# Reshaping a minibinder for LYR motif-containing protein 2

The target was LYR motif-containing protein 2 from Micromonas.

Target sequence: MDLQGFIVRGQVLSLMRQLIRATRNAPSDARAELRAEIRRCFEQAKGHADRVTVKHLLSDGRLKLKMLKEMVGFTT

Starting binder sequence: MFEKKLKKALKKMEKERKKIEDTVDDEDDLENAANRLSISLALIYNDLEILAEDNPDKEEAKRFLKEFEKRMNEEFAILDKKMEKLRKANQ

Every structure and effect described here was computationally predicted, not measured.

## Step 1: p.Asn35Ser

Asn35, on the binder's second helix, hydrogen-bonded to the backbone of target Ala49 and rested against Ala49 and Val54. Binding was modelled for p.Asn35Ser, which hurt it, so the starting design remained the running best.

Serine only grazed those two residues, and binder Tyr45 lost its hydrogen bond to target Arg17. Serine was probably too short to stand in for the amide.

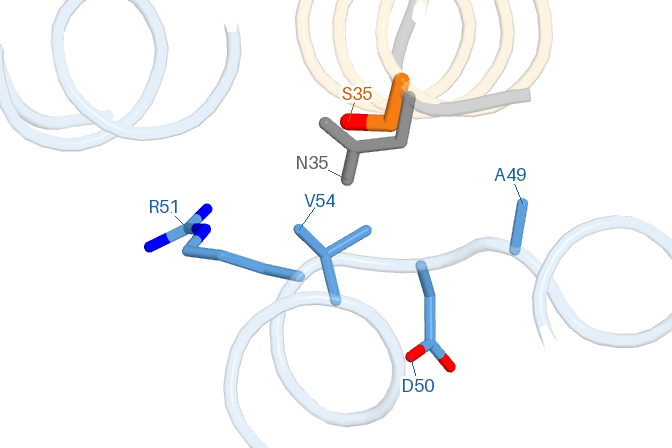
Binder p.Asn35Ser near target Ala49 and Val54, with the old side chain gray, the new one orange and target residues blue. Only one of the repeated predictions is pictured each time, with dashes for its possible hydrogen bonds; a bond that most other predictions lack is treated as absent in the text.

## Step 2: p.Ala42Ile

Binder Ala42, midway along helix 2, sat against target Met16 and Phe42. Compared with the running best, p.Ala42Ile was predicted to bind more weakly and was dropped.

Isoleucine touched target Val12, Leu13 and Met16 but lost Phe42, while binder Ile39, Leu43 and Glu49 each gave up some packing. The branched side chain may have wedged the helices apart despite suiting the hydrophobic surroundings.

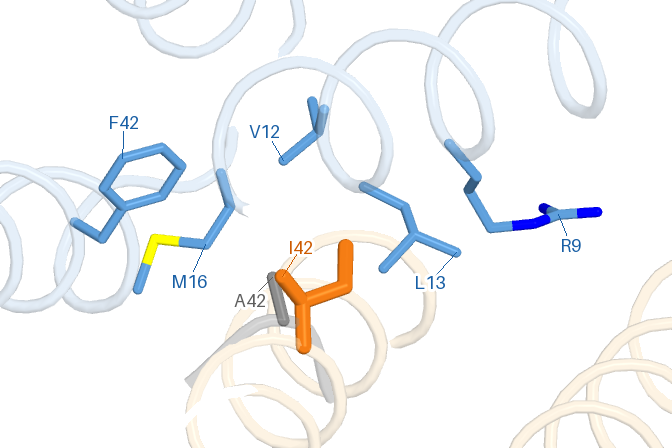
Binder p.Ala42Ile among target Val12, Leu13, Met16 and Phe42.

## Step 3: p.Asn32Asp/p.Asp47Glu

On helix 2, Asn32 touched target Asp50, and Asp47 formed a salt bridge with target Arg39. The double mutant showed diminished predicted binding and was set aside.

Glu47 kept the bridge, while Asp32 hardly reached the target. Placing a negative charge near target Asp50 may have been costly, as may lengthening the bridging side chain.

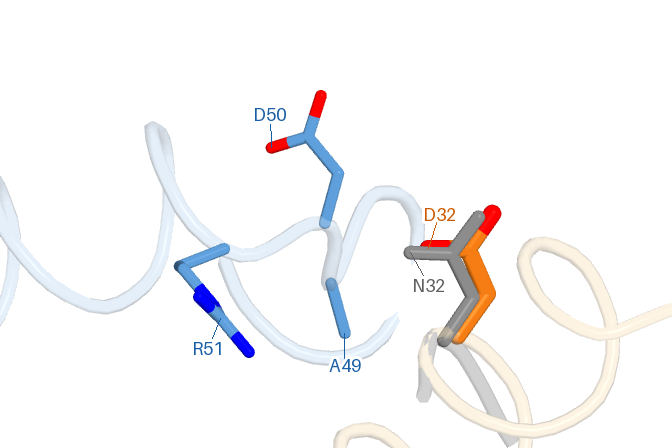
Binder p.Asn32Asp beside target Ala49, Asp50 and Arg51.

## Step 4: p.Ala42Met/p.Asp47Asn

This step enlarged binder Ala42, which faced target Met16 and Phe42, and neutralized binder Asp47, the partner of target Arg39. When binding was computed, the pair hurt it badly and was discarded.

No reliable arrangement of the complex emerged. Crowding at position 42 and losing the salt bridge were both plausible causes.

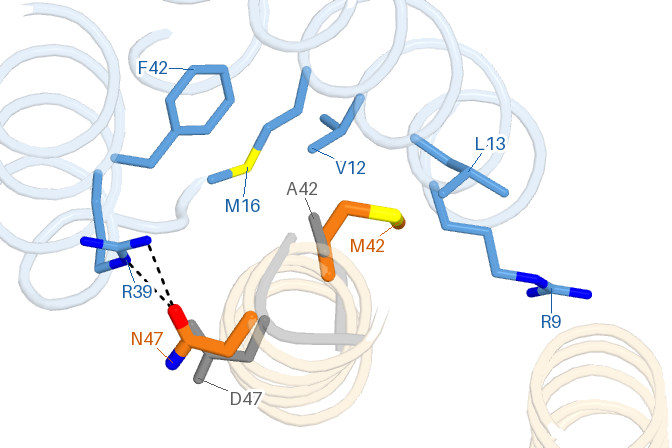
Binder p.Ala42Met/p.Asp47Asn with target Met16, Arg39 and Phe42.

## Step 5: p.Ile39Phe/p.Tyr45Lys/p.Phe76Val

Binder Ile39 nestled among target Phe42, Ala45, Lys46 and Leu57. Binder Tyr45 touched target Leu13 and hydrogen-bonded to Arg17, while Phe76, on binder helix 3, lay against target Arg9. Against the running best, predicted binding was far weaker, and none of the mutations was kept.

The binder could not be placed with confidence. Phenylalanine may have overfilled its site, lysine may have repelled target Arg17, or valine may have left a gap.

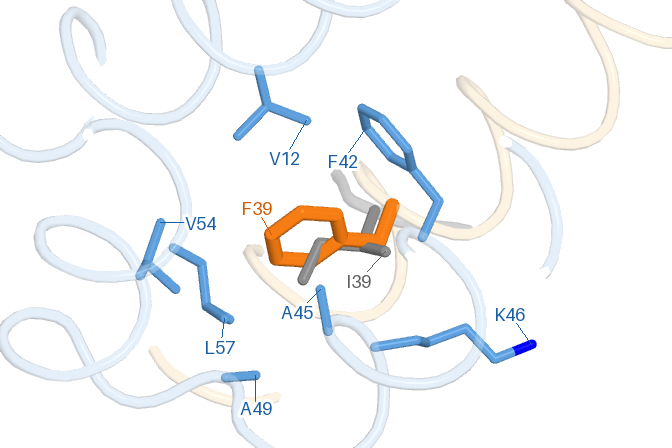
Binder p.Ile39Phe among target Phe42, Ala45, Lys46 and Leu57.

## Step 6: p.Ser38Glu/p.Glu49Ala

On helix 2, Ser38 touched target Arg9, and Glu49 lay on target Ile20 while bridging to Arg21 and Arg24. In this mutant, predicted binding was roughly preserved, and the running best stood.

Glu38 hydrogen-bonded to the target backbone at Gly10 and Val12. Ala49 lost the salt bridges, and binder Tyr45 lost its hydrogen bond. Gains and losses may have cancelled.

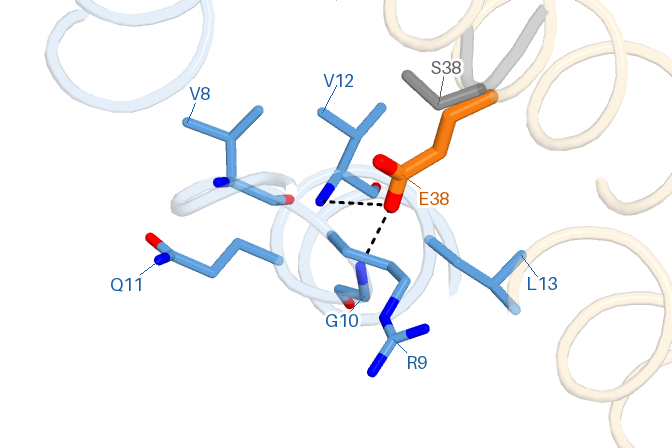
Binder p.Ser38Glu near target Arg9, Gly10 and Val12.

## Step 7: p.Ser38Ala/p.Ile50Glu/p.Asn73Met/p.Phe76Leu

Binder Ser38 and Phe76 both touched target Arg9, and Ile50 met target Ile20 and Arg35. Asn73, on binder helix 3, had no stable partner. Binding was modelled for the four mutations, which together helped it and became the running best.

Met73 reached target Phe6 and Gly10, and Glu50 stayed against target Arg35. Ala38 and Leu76 still touched target Arg9, which gained packing from binder Ala34 and a hydrogen bond from binder Asn35. Better coverage of this region plausibly outweighed contacts lost at target Leu13 and Arg17, though no single mutation could be credited.

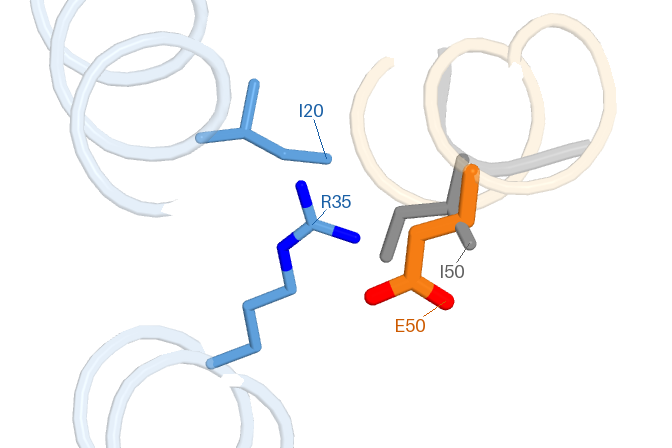
Binder p.Ile50Glu with target Ile20 and Arg35.

## Step 8: p.Asp47Ile/p.Met73Phe/p.Asp80Glu

Binder Asp47 paired with target Arg39, and Met73 covered target Phe6 and Gly10. Asp80, on helix 3, touched target Phe6 and bridged to Arg9. Relative to the running best, the variant was predicted to bind far more weakly and was rejected.

Its position on the target was too uncertain to read contacts from. Removing the acid opposite target Arg39 was one possible cause.

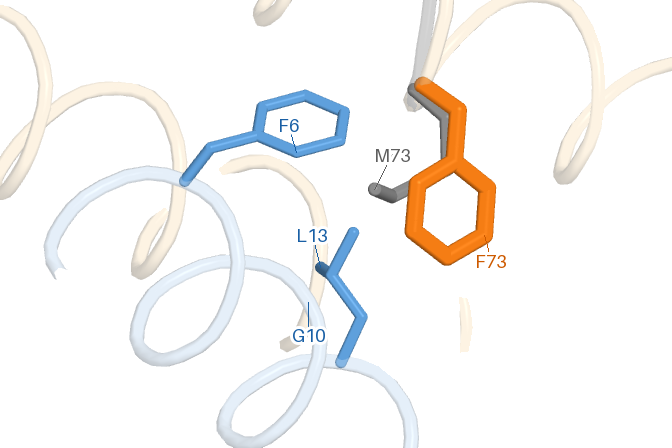
Binder p.Met73Phe, overlaid on the earlier design's pose, near target Phe6, Gly10 and Leu13.

## Step 9: p.Lys62Glu

Lys62, on binder helix 3, made no lasting contact with the target. The p.Lys62Glu mutant showed enhanced predicted binding and was carried forward.

Glu62 formed a salt bridge with target Arg21, while a hydrogen bond from binder Tyr45 to that arginine disappeared. Reversing the charge probably turned repulsion from an arginine-rich surface into attraction.

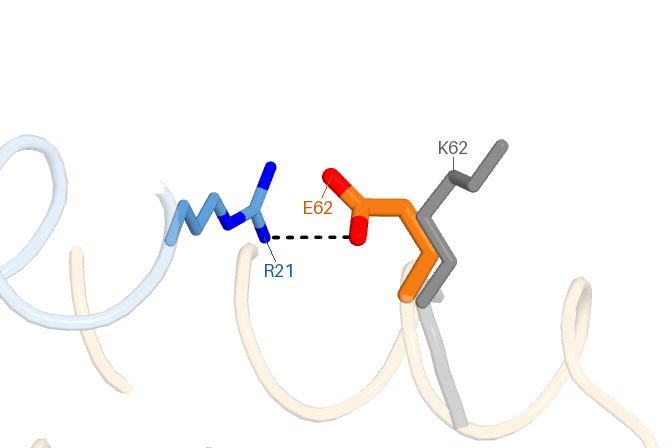
Binder p.Lys62Glu and target Arg21.

## Step 10: p.Asn46Gly/p.Glu50Lys

On helix 2, Asn46 leaned on target Met16 and Ile20, and Glu50 on target Arg35. Binding was computed for the pair, which neither clearly helped nor hurt it, so the running best was unchanged.

Gly46 made only faint contact, and Lys50 still lay against target Arg35 despite their like charges. Neither original side chain seemed essential.

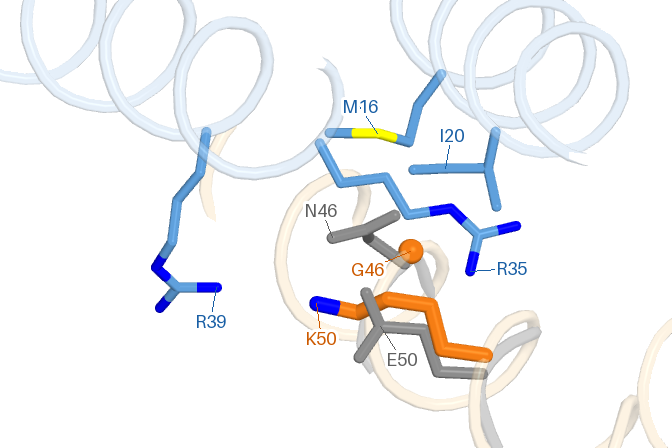
Binder p.Asn46Gly/p.Glu50Lys with target Met16, Ile20 and Arg35.

## Step 11: p.Ala42Arg/p.Tyr45Leu/p.Glu53Asp/p.Glu69Asp

Binder Ala42 faced target Met16 and Phe42, and Tyr45 touched target Arg17. Binder Glu53 bridged to target Arg24 and Arg35, and Glu69 to target Arg17. Compared with the running best, predicted binding was much weaker, and the set was dropped.

There was no dependable docked structure. A long, charged arginine probably fitted poorly in the snug hydrophobic site, although the shortened acids could also have contributed.

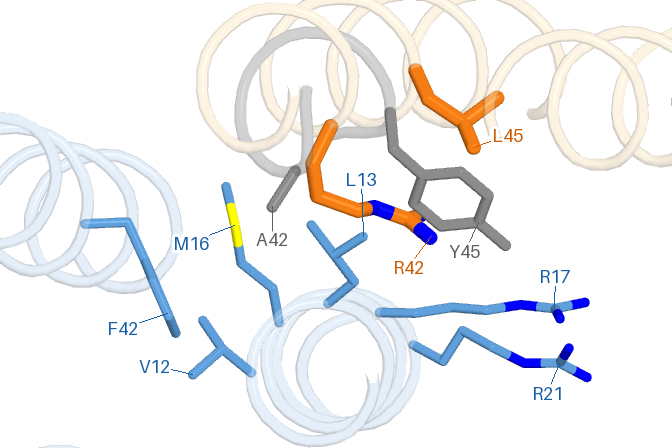
Binder p.Ala42Arg/p.Tyr45Leu near target Leu13, Met16, Arg17 and Phe42.

## Step 12: p.Glu31Arg/p.Arg36Phe/p.Ala38Lys/p.Glu84Tyr

On helix 2, Glu31 bridged to target Arg51, Arg36 touched target Lys46, and Ala38 touched target Arg9. On helix 3, Glu84 sat near the like-charged target Asp2. This mutant's predicted binding was greatly diminished, and it went no further.

The prediction left the binder's placement unresolved. New positive charges opposite target Arg51 and Arg9 were a plausible reason.

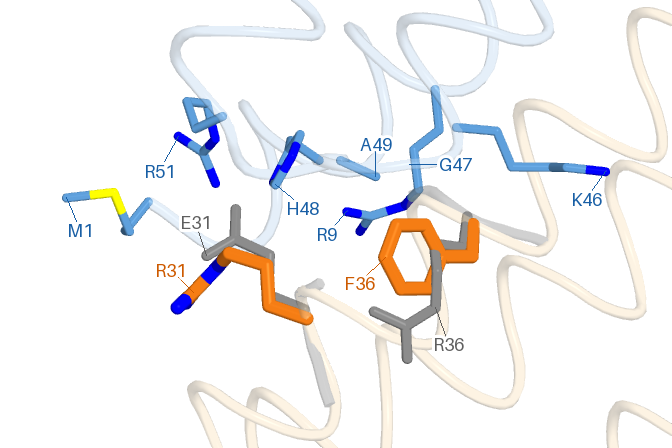
Binder p.Glu31Arg/p.Arg36Phe, overlaid on the earlier design's pose, near target Arg9, Lys46 and Arg51.

## Step 13: p.Asn32Ile/p.Ala34Met/p.Tyr45Phe/p.Asn46Gly

Along helix 2, Asn32, Ala34 and Tyr45 touched target Asp50, Arg9 and Arg17 respectively, and Asn46 met target Met16 and Ile20. When binding was modelled, these mutations made little difference and were not adopted.

Met34 and Phe45 kept their partners, while Ile32 and Gly46 only brushed the target. Binder Ala42 gained target Val12 and Leu13, and binder Arg36 hydrogen-bonded to the backbone of target Lys46, perhaps offsetting the lost packing.

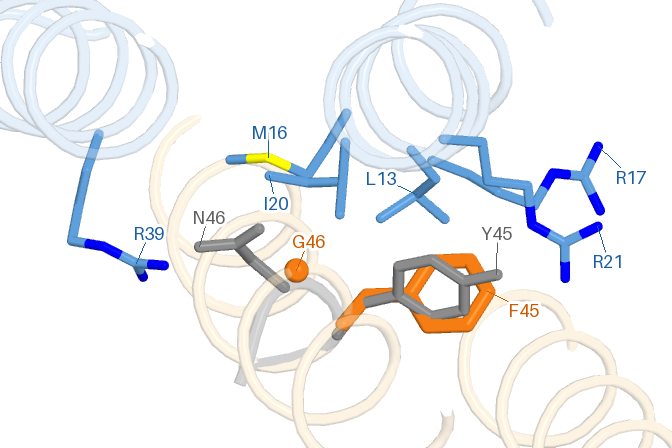
Binder p.Tyr45Phe/p.Asn46Gly with target Met16, Arg17 and Ile20.

## Step 14: p.Glu31Val/p.Asn35Tyr/p.Ala38Val

Binder Glu31 paired with target Arg51, Asn35 hydrogen-bonded to target Arg9 and the Ala49 backbone, and Ala38 touched target Arg9. Against the running best, computed binding was far weaker, so the variant was discarded.

Tyr35 and Val38 touched more of the target, but the hydrogen bonds vanished, and Val31 had no steady partner. Extra bulk apparently could not replace well-placed polar interactions.

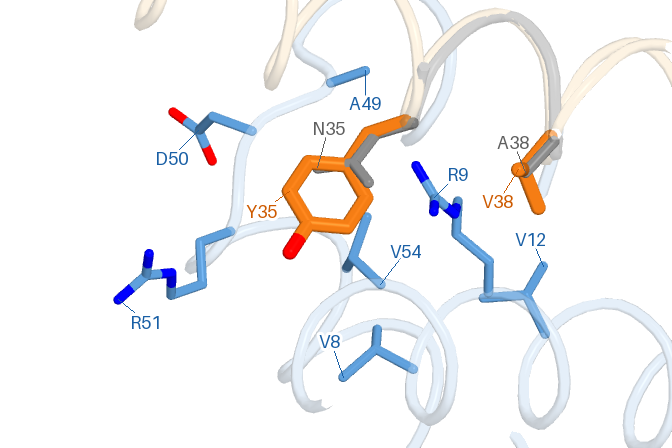
Binder p.Asn35Tyr/p.Ala38Val among target Arg9, Val12, Ala49 and Val54.

## Step 15: p.Asn32Ile/p.Glu50Ile/p.Met73Phe

Binder Asn32 touched target Asp50, Glu50 touched target Arg35, and Met73 covered target Phe6 and Gly10. The triple mutant roughly preserved predicted binding, leaving the running best in place.

Ile32 settled on target Ala49, Ile50 kept target Arg35, and Phe73 traded target Phe6 for Leu13. Binder Arg36 gained a backbone hydrogen bond to target Lys46, but Glu69 lost its bridge to target Arg17. These exchanges seemed to balance.

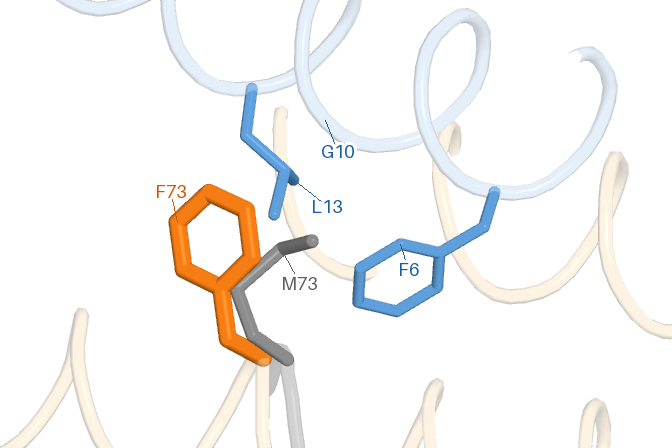
Binder p.Met73Phe beside target Phe6, Gly10 and Leu13.

## Step 16: p.Asn46Gly/p.Met72Val

Binder Asn46 rested on target Met16 and Ile20, and Met72, on helix 3, on target Leu13. Binding was computed for the pair, which helped it, and both mutations joined the running best.

Val72 kept its partner, Gly46 scarcely met the target, and binder Ala42 exchanged target Met16 for Val12 and Leu13. Smaller side chains may have let the helices settle differently. However, glycine had brought no net gain in steps 10 and 13, and the contacts did not fully explain this one.

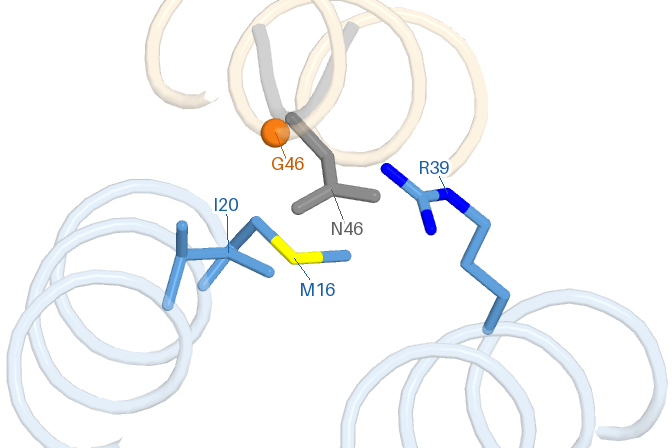
Binder p.Asn46Gly near target Met16, Ile20 and Arg39.

## Step 17: p.Asn32Ile/p.Tyr45Leu/p.Asp80Gln

Binder Asn32 touched target Asp50, Tyr45 touched target Arg17, and Asp80 lay on target Phe6 while bridging to Arg9. Compared with the running best, predicted binding was stronger, and all three mutations were kept.

Ile32 met target Ala49, and Leu45 reached target Leu13 as well as Arg17. Gln80 replaced the salt bridge with hydrogen bonds to target Arg9 and the Asp2 backbone. Binder Glu49 and Glu62 both gained bridges to target Arg17, possibly because removing the tyrosine ring made room, though the mutations' shares could not be separated.

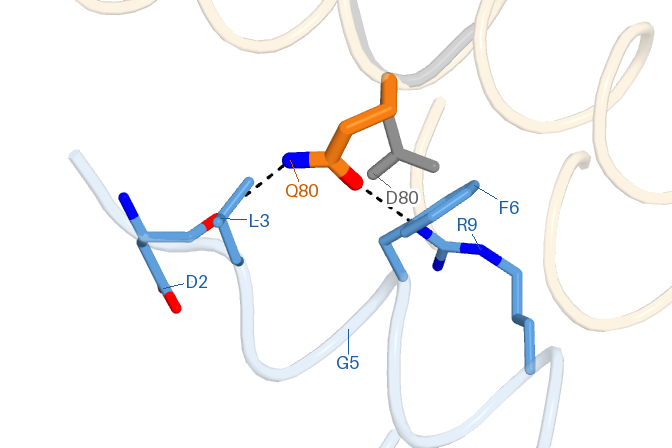
Binder p.Asp80Gln with target Asp2, Phe6 and Arg9.

## The final design

Step 17 gave the best design overall, combining the mutations of steps 7, 9, 16 and 17. It was predicted to bind far better than the start, with a confidently modelled interface.

Final binder sequence: MFEKKLKKALKKMEKERKKIEDTVDDEDDLEIAANRLAISLALILGDLEELAEDNPDKEEAERFLKEFEKRVMEELAILQKKMEKLRKANQ

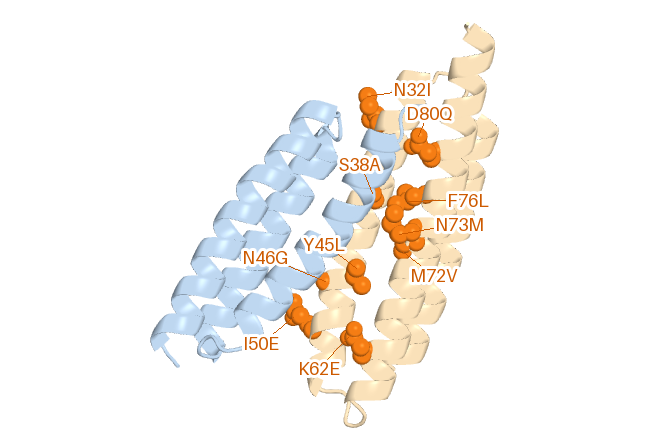
The whole final complex, with the target pale blue, the binder pale orange and side chains that differ from the start as orange spheres.

## What this target wants from a binder

The predictions favored a hydrophobic center on helix 2, with Ile39, Ala42 and Leu43 around target Phe42 and Leu45 on target Leu13. Helix 3 extended it through Val72, Met73 and Leu76, which together covered target Phe6, Arg9, Gly10 and Leu13. Binder position 42 did best as alanine, since every variant with a larger residue there fared worse.

Around that center, they favored acids facing the target's arginines: binder Glu31 for target Arg51, Asp47 for target Arg39, and Glu49, Glu53, Glu62 and Glu69 for the target's Arg17, Arg21, Arg24 and Arg35. Amides at binder Asn35 and Gln80 supplied hydrogen bonds to target Arg9 and the target backbone. Binder positions 46 and 50 were more forgiving.

The predictions argued against enlarging Ala42 or replacing Asn35, each of which hurt on its own. On the weaker evidence of combined mutations, they also disfavored altering Asp47, putting an aromatic ring at position 39, and placing positive charges opposite target Arg9 and Arg51.